# Tuning a minibinder against LppJ

The surface this binder covered on LppJ, a lipoprotein from Mycobacteriaceae, was a stretch of β-strands and the loops around them. The 90-residue minibinder met it with its second and third helices and the loop between them. The structures and binding effects described here may be plausible, but all were computed and none was measured.

Target sequence: MSDDQTKAQVIEPAKQIVAAANLEGVSGAFSFASCNDQGDSPYQGTVTLSFLIHGDPDTYFQHVRVAMIAHGWNTGAPPGQHYHGATLNRAGVTASTSFLPSDHGYGQIILDGECRNTSNHKGDGQWININDQLAAG

Starting binder: GVLYLKNREELERVARGVLFAVGERYDRSLAYRILKAILKRFAGPLPENAEIPVQRVVELLRMIQDDLGIPDDMLDELIRRFRERAAELQ

Each mutant carried one replacement in the binder and was compared with the working design, meaning the best sequence up to that point.

## Helix 3 and the end of helix 2

E59L replaced a helix 3 glutamate that lay against target P101 and hydrogen-bonded to target S102. The mutant was predicted to bind about as well as the starting design, and E59 stayed. The leucine found no lasting contact, which suggested that the glutamate's interactions could be given up at little net cost.

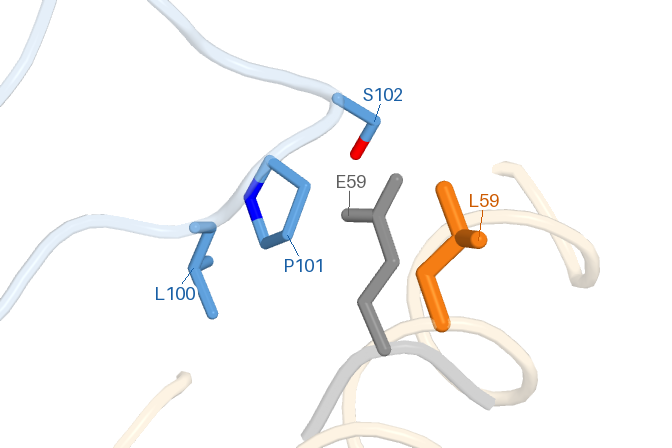
Binder E59L, with the old side chain in gray, the new one in orange, and target L100, P101 and S102 in blue. Each close-up shows one of several predicted models, with close polar atoms joined by dashes; only those that persist from model to model count as bonds in the text.

A43G removed the methyl group with which helix 2 rested on target W127. Predicted binding was weaker, and the mutant could not be placed reliably on the target. Glycine may have cost both a small nonpolar contact and some helix stability, since it leaves the backbone much freer than alanine does.

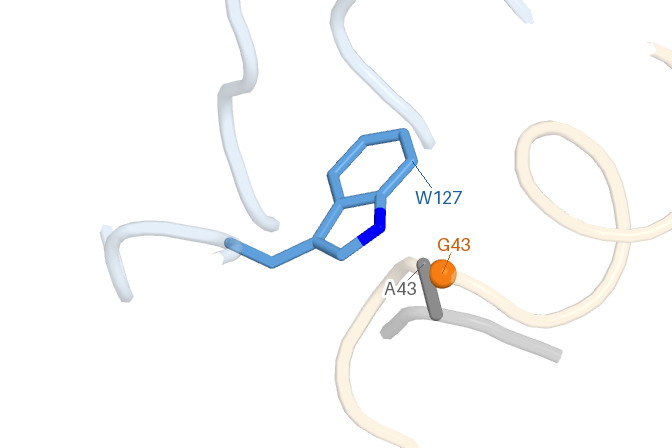
Binder A43G beside target W127.

## The connecting loop and neighboring helix 3

P47Y put a tyrosine in the binder's loop, where proline had touched target Y106. This mutant was predicted to bind more tightly and became the working design. Y47 hydrogen-bonded to target D103, binder L46 took up contact with target Y106, and binder P45 gained contacts with target G28 and N129. The benefit may have come from the whole loop settling differently around the aromatic ring.

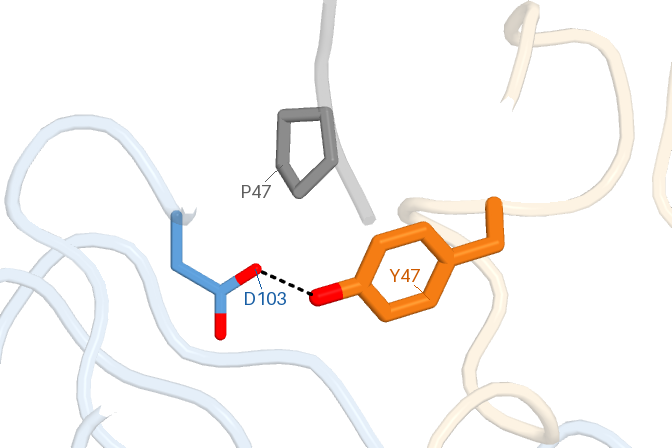
Binder P47Y near target D103, with the old binder laid onto the new pose.

Y47Q exchanged that tyrosine, with its hydrogen bond to target D103, for a flexible amide. The mutant was predicted to bind worse. Glutamine held no consistent contact, and binder E59 lost its contact with target P101. Being able to form hydrogen bonds was apparently not enough at this position.

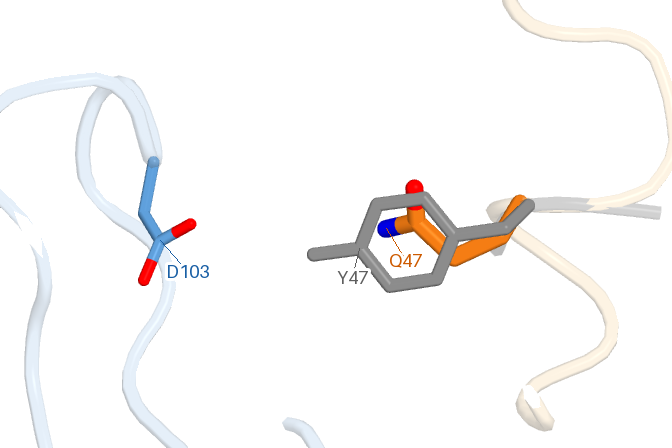
Binder Y47Q beside target D103.

P45L changed the loop proline that sat against target S27, G28 and N129. Weaker binding was predicted, so the proline remained. Leucine touched target N131 instead of those residues. Proline's compact ring and restricted backbone probably held the loop in a shape that suited this patch.

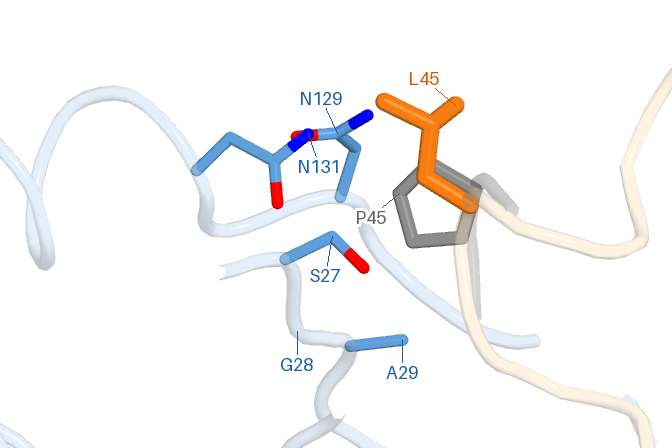
Binder P45L with target S27, G28, A29, N129 and N131.

Back on helix 3, E59I replaced the glutamate that touched target P101 and hydrogen-bonded to both the side chain and backbone of target S102. The mutant was predicted to bind more weakly. Isoleucine leaned on target L100, while binder M63 lost contact with target S98. Because leucine had been tolerated, albeit before P47Y, isoleucine's β-branched shape was a likelier cause than the missing hydrogen bonds alone.

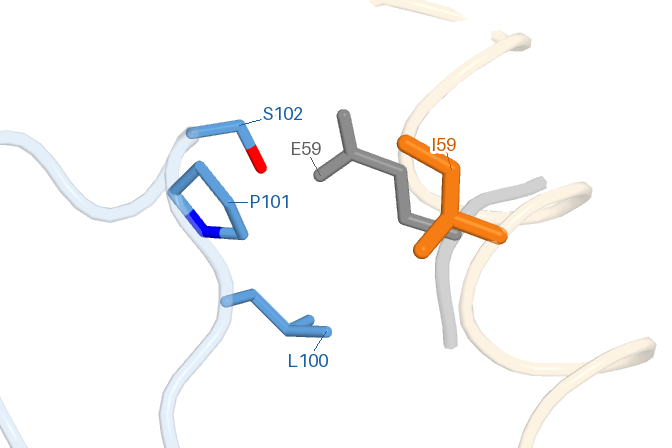
Binder E59I with target L100, P101 and S102.

L46R placed a positive charge in the loop, where leucine had lain against target Y106. It was predicted to bind far more tightly and was carried forward with P47Y. Arginine kept the Y106 contact and added a salt bridge to target D103, while binder R41 gained a hydrogen bond to target S98. Its long stem could plausibly do the leucine's job while its charged tip reached the acidic target loop.

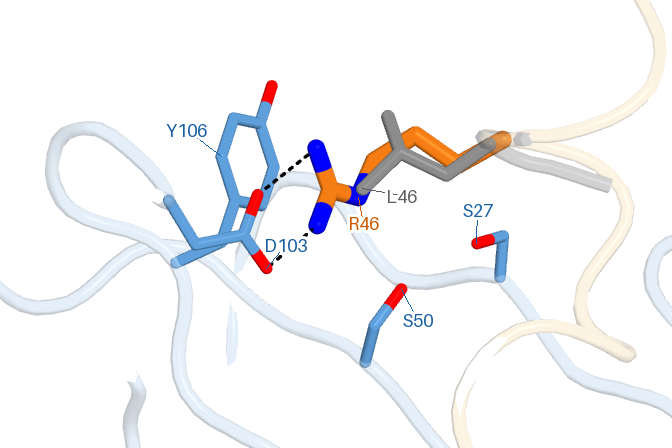
Binder L46R with target S27, S50, D103 and Y106.

## Charged positions on the helices

D67L replaced a helix 3 aspartate that had touched target H82 in the starting design but had no stable partner in the working design. The mutant was predicted to bind far worse. Leucine had no stable partner either, so the contacts did not explain the result.

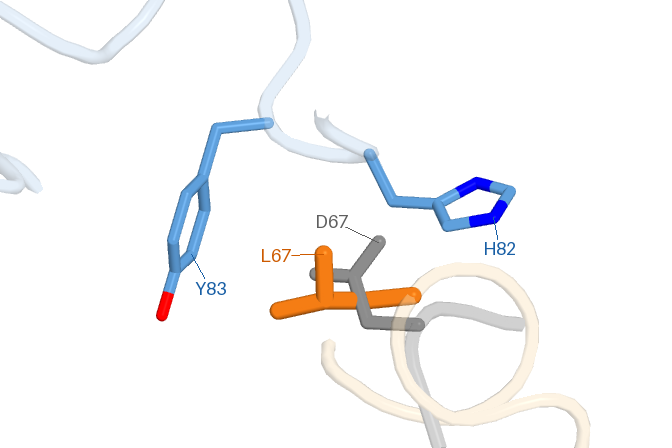
Binder D67L near target H82 and Y83.

R41K kept the charge of a helix 2 arginine that hydrogen-bonded to target S98 and Q108 and lay against target L100 and Q108. Predicted binding was much weaker. Lysine retained the L100 contact and a backbone hydrogen bond to Q108, but lost the side-chain hydrogen bonds. It also paired with target D103, while binder R46 lost its own bridge to that residue. The site seemed to need arginine's broad guanidinium group, which can donate hydrogen bonds in several directions within one plane.

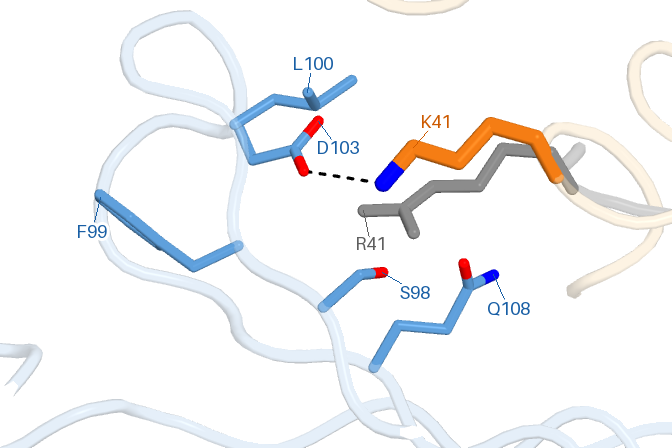
Binder R41K with target S98, F99, L100, D103 and Q108.

## The loop and helix 2

P45N put a small polar residue in place of the proline, which now rested on target G28 and N129. This mutant was predicted to bind far more weakly. Asparagine only grazed target S27, N129 and N131. As with leucine, the loss of proline's shape and rigidity was the likely cause.

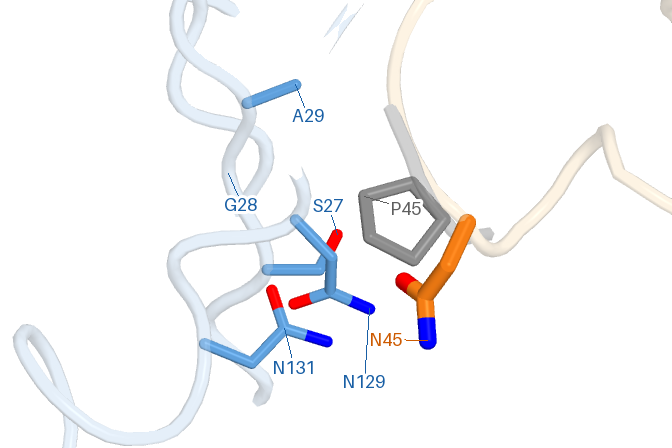
Binder P45N with target S27, G28, A29, N129 and N131.

Y47R swapped the tyrosine that hydrogen-bonded to target D103 for a positively charged side chain. Much worse binding was predicted. The new arginine hardly reached D103, and binder R46 lost its salt bridge there, hydrogen-bonding instead to target S27 and the backbone of target G25. Adjacent arginines may have repelled each other in a loop no longer supported by the ring.

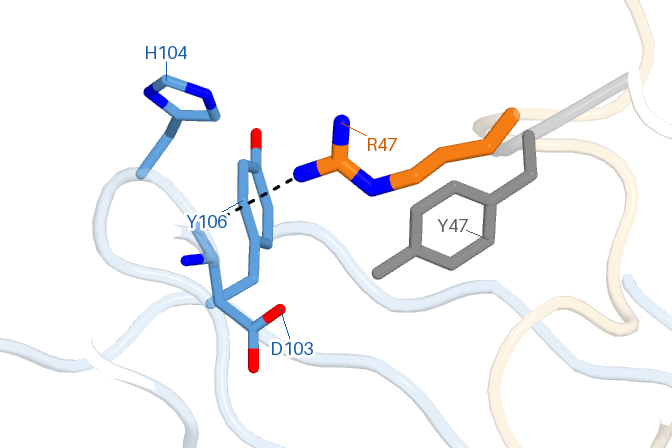
Binder Y47R with target D103, H104 and Y106.

K40W replaced a helix 2 lysine that lay across target I110 and W127 and formed a salt bridge with target D112. The mutant was predicted to bind far worse, and no dependable bound arrangement emerged. Tryptophan could not supply the charge and was probably too bulky for a space that suited a slender chain.

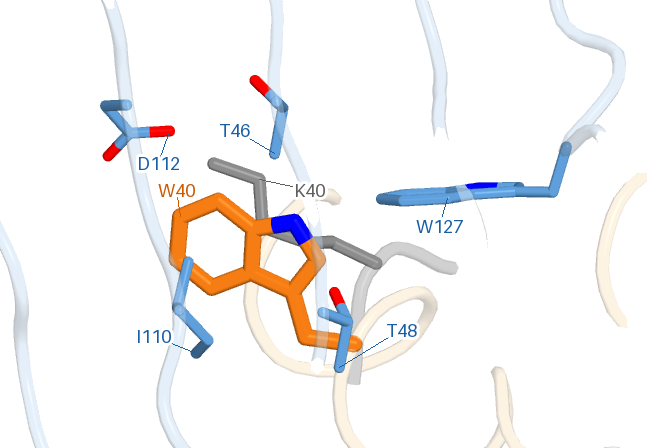
Binder K40W with target T46, T48, I110, D112 and W127.

Earlier in the same helix, R33Q neutralized an arginine that touched target D37 and formed a salt bridge with it. The prediction was for weaker binding. Glutamine made only glancing contact with D37, and binder K36 lost its hydrogen bond to the backbone of target N36. The charge pair likely helped secure this end of the helix.

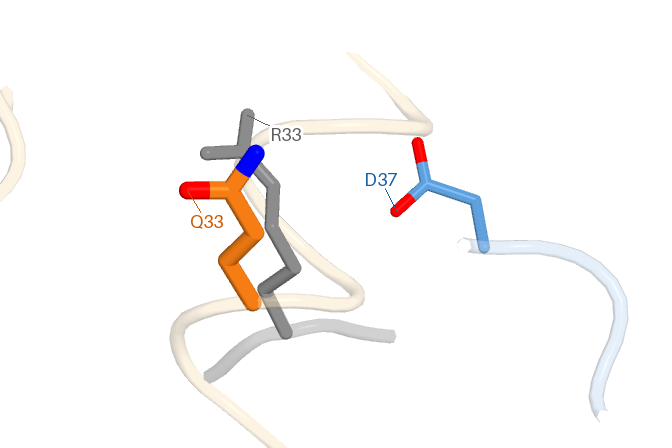
Binder R33Q beside target D37.

Y47H substituted a smaller, more polar ring for the tyrosine bonded to target D103. It was predicted to bind much more weakly. Histidine made no persistent contact, and the bridge between binder R46 and target D103 disappeared. The smaller ring perhaps could not keep the loop in position.

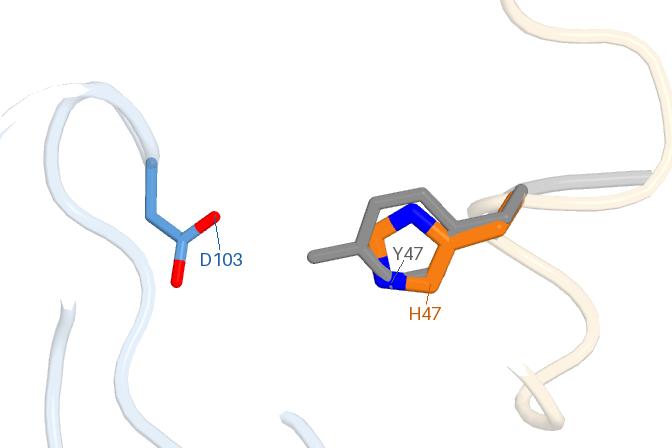
Binder Y47H beside target D103.

P45L was then made with R46 present, again removing the proline that touched target G28 and N129. This time the mutant was predicted to bind far worse. Leucine kept only the N129 contact, and binder R56 and L60 both came away from target L100. A change in the loop thus appeared to disturb the seating of helix 3 as well.

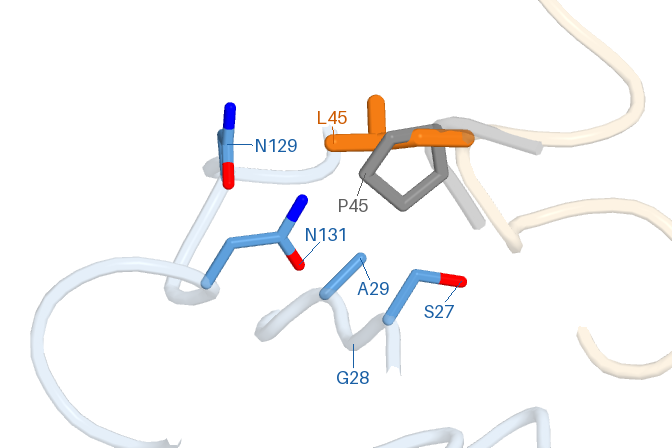
Binder P45L with target S27, G28, A29, N129 and N131.

## Contacts with the target's loops

R56M replaced a helix 3 arginine that touched target L100, hydrogen-bonded to the backbone of target S102 and formed a salt bridge with target D103. The mutant was predicted to bind better and became the working design. Methionine fitted against all three residues, and binder Y47 gained close contact with target D103. With binder R41 and R46 already near that aspartate, another positive charge may have been worth less than a flexible nonpolar chain.

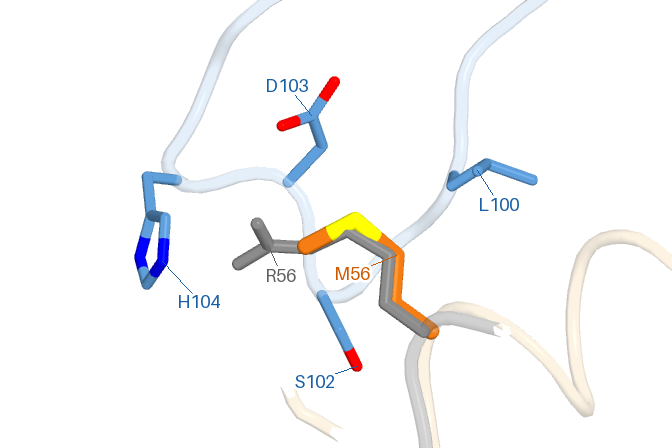
Binder R56M with target L100, S102, D103 and H104.

Y32R introduced a positive charge where a helix 2 tyrosine had rested against target D37. Predicted binding was about the same, and Y32 was retained. Arginine merely brushed target D37 and Q38, while binder K36 gained a hydrogen bond to the backbone of target S34. No salt bridge formed, and small gains and losses may have canceled.

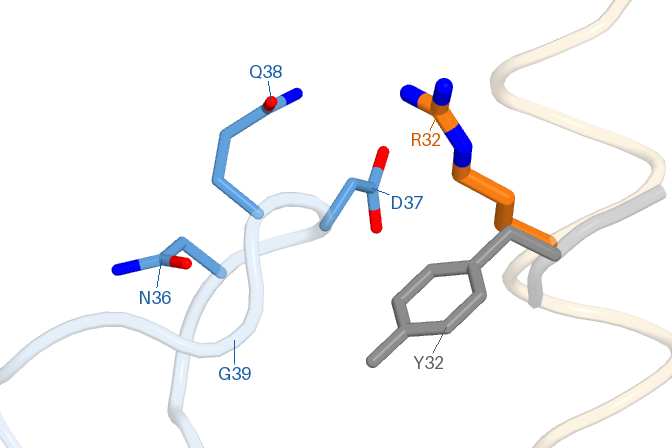
Binder Y32R with target N36, D37, Q38 and G39.

D67Q put a neutral amide in place of the helix 3 aspartate, which still lacked a regular target partner. The mutant was predicted to bind about equally well and was not carried forward. Glutamine reached target H82. Set beside D67L, this suggested that polarity mattered more here than negative charge.

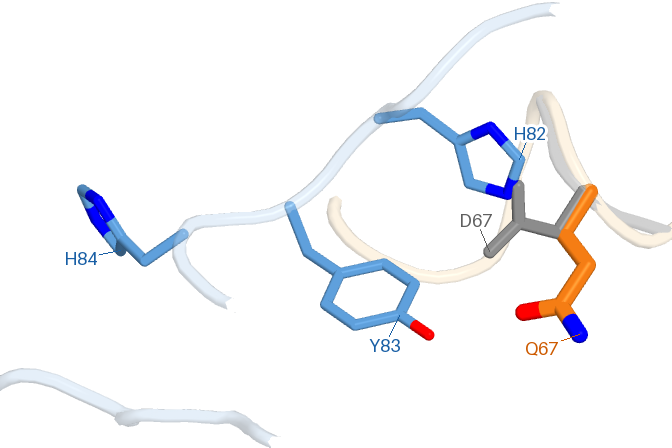
Binder D67Q with target H82, Y83 and H84.

Y47F removed the hydroxyl from the tyrosine, which now both pressed against target D103 and hydrogen-bonded to it. Predicted binding was essentially unchanged, so tyrosine stayed. Phenylalanine still lay against D103, although binder R41 lost a salt bridge to that residue. Together with the glutamine, arginine and histidine mutants, this pointed to the six-membered ring as the useful feature, with the hydrogen bond adding little.

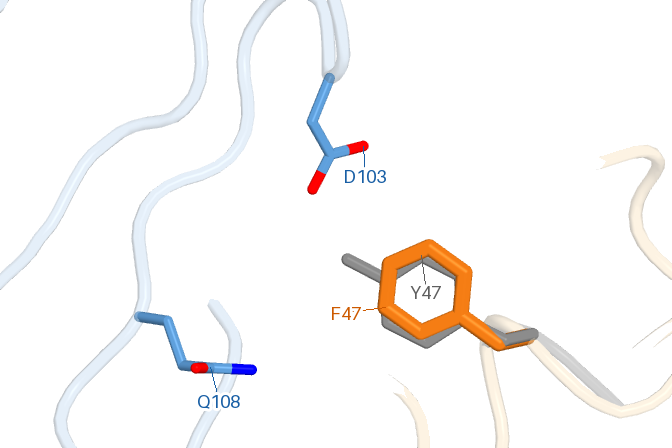
Binder Y47F with target D103 and Q108.

## What this surface of LppJ wants

The best design was P47Y/L46R/R56M, which was predicted to bind far more tightly than the starting binder.

Final binder: GVLYLKNREELERVARGVLFAVGERYDRSLAYRILKAILKRFAGPRYENAEIPVQMVVELLRMIQDDLGIPDDMLDELIRRFRERAAELQ

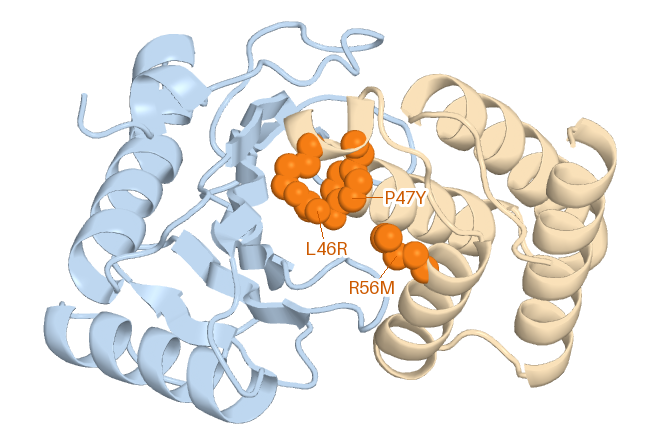
The final complex, with the target in pale blue, the binder in pale orange and the side chains that differ from the start as orange spheres.

On binder helix 2, the predictions favored positive side chains of particular shapes: R33 opposite target D37, a slender K40 crossing target I110 and W127 to reach D112, and R41 against target L100, D103 and Q108. They also favored alanine over glycine at binder position 43, next to target W127.

In the binder's loop, they favored proline at 45 against target G28 and N129, arginine at 46 spanning target Y106 and D103, and tyrosine or phenylalanine at 47. On helix 3, methionine was preferred to arginine at 56, where it joined binder L60 and M63 around target L100. There was some latitude elsewhere in the binder, with arginine tolerated at 32, leucine at 59 and glutamine at 67.

The predictions argued against glutamine at binder position 33, tryptophan at 40, lysine at 41, leucine or asparagine at 45, and flexible polar chains or histidine at 47. They also disfavored isoleucine at 59 and leucine at 67, even though the latter made no lasting contact with the target.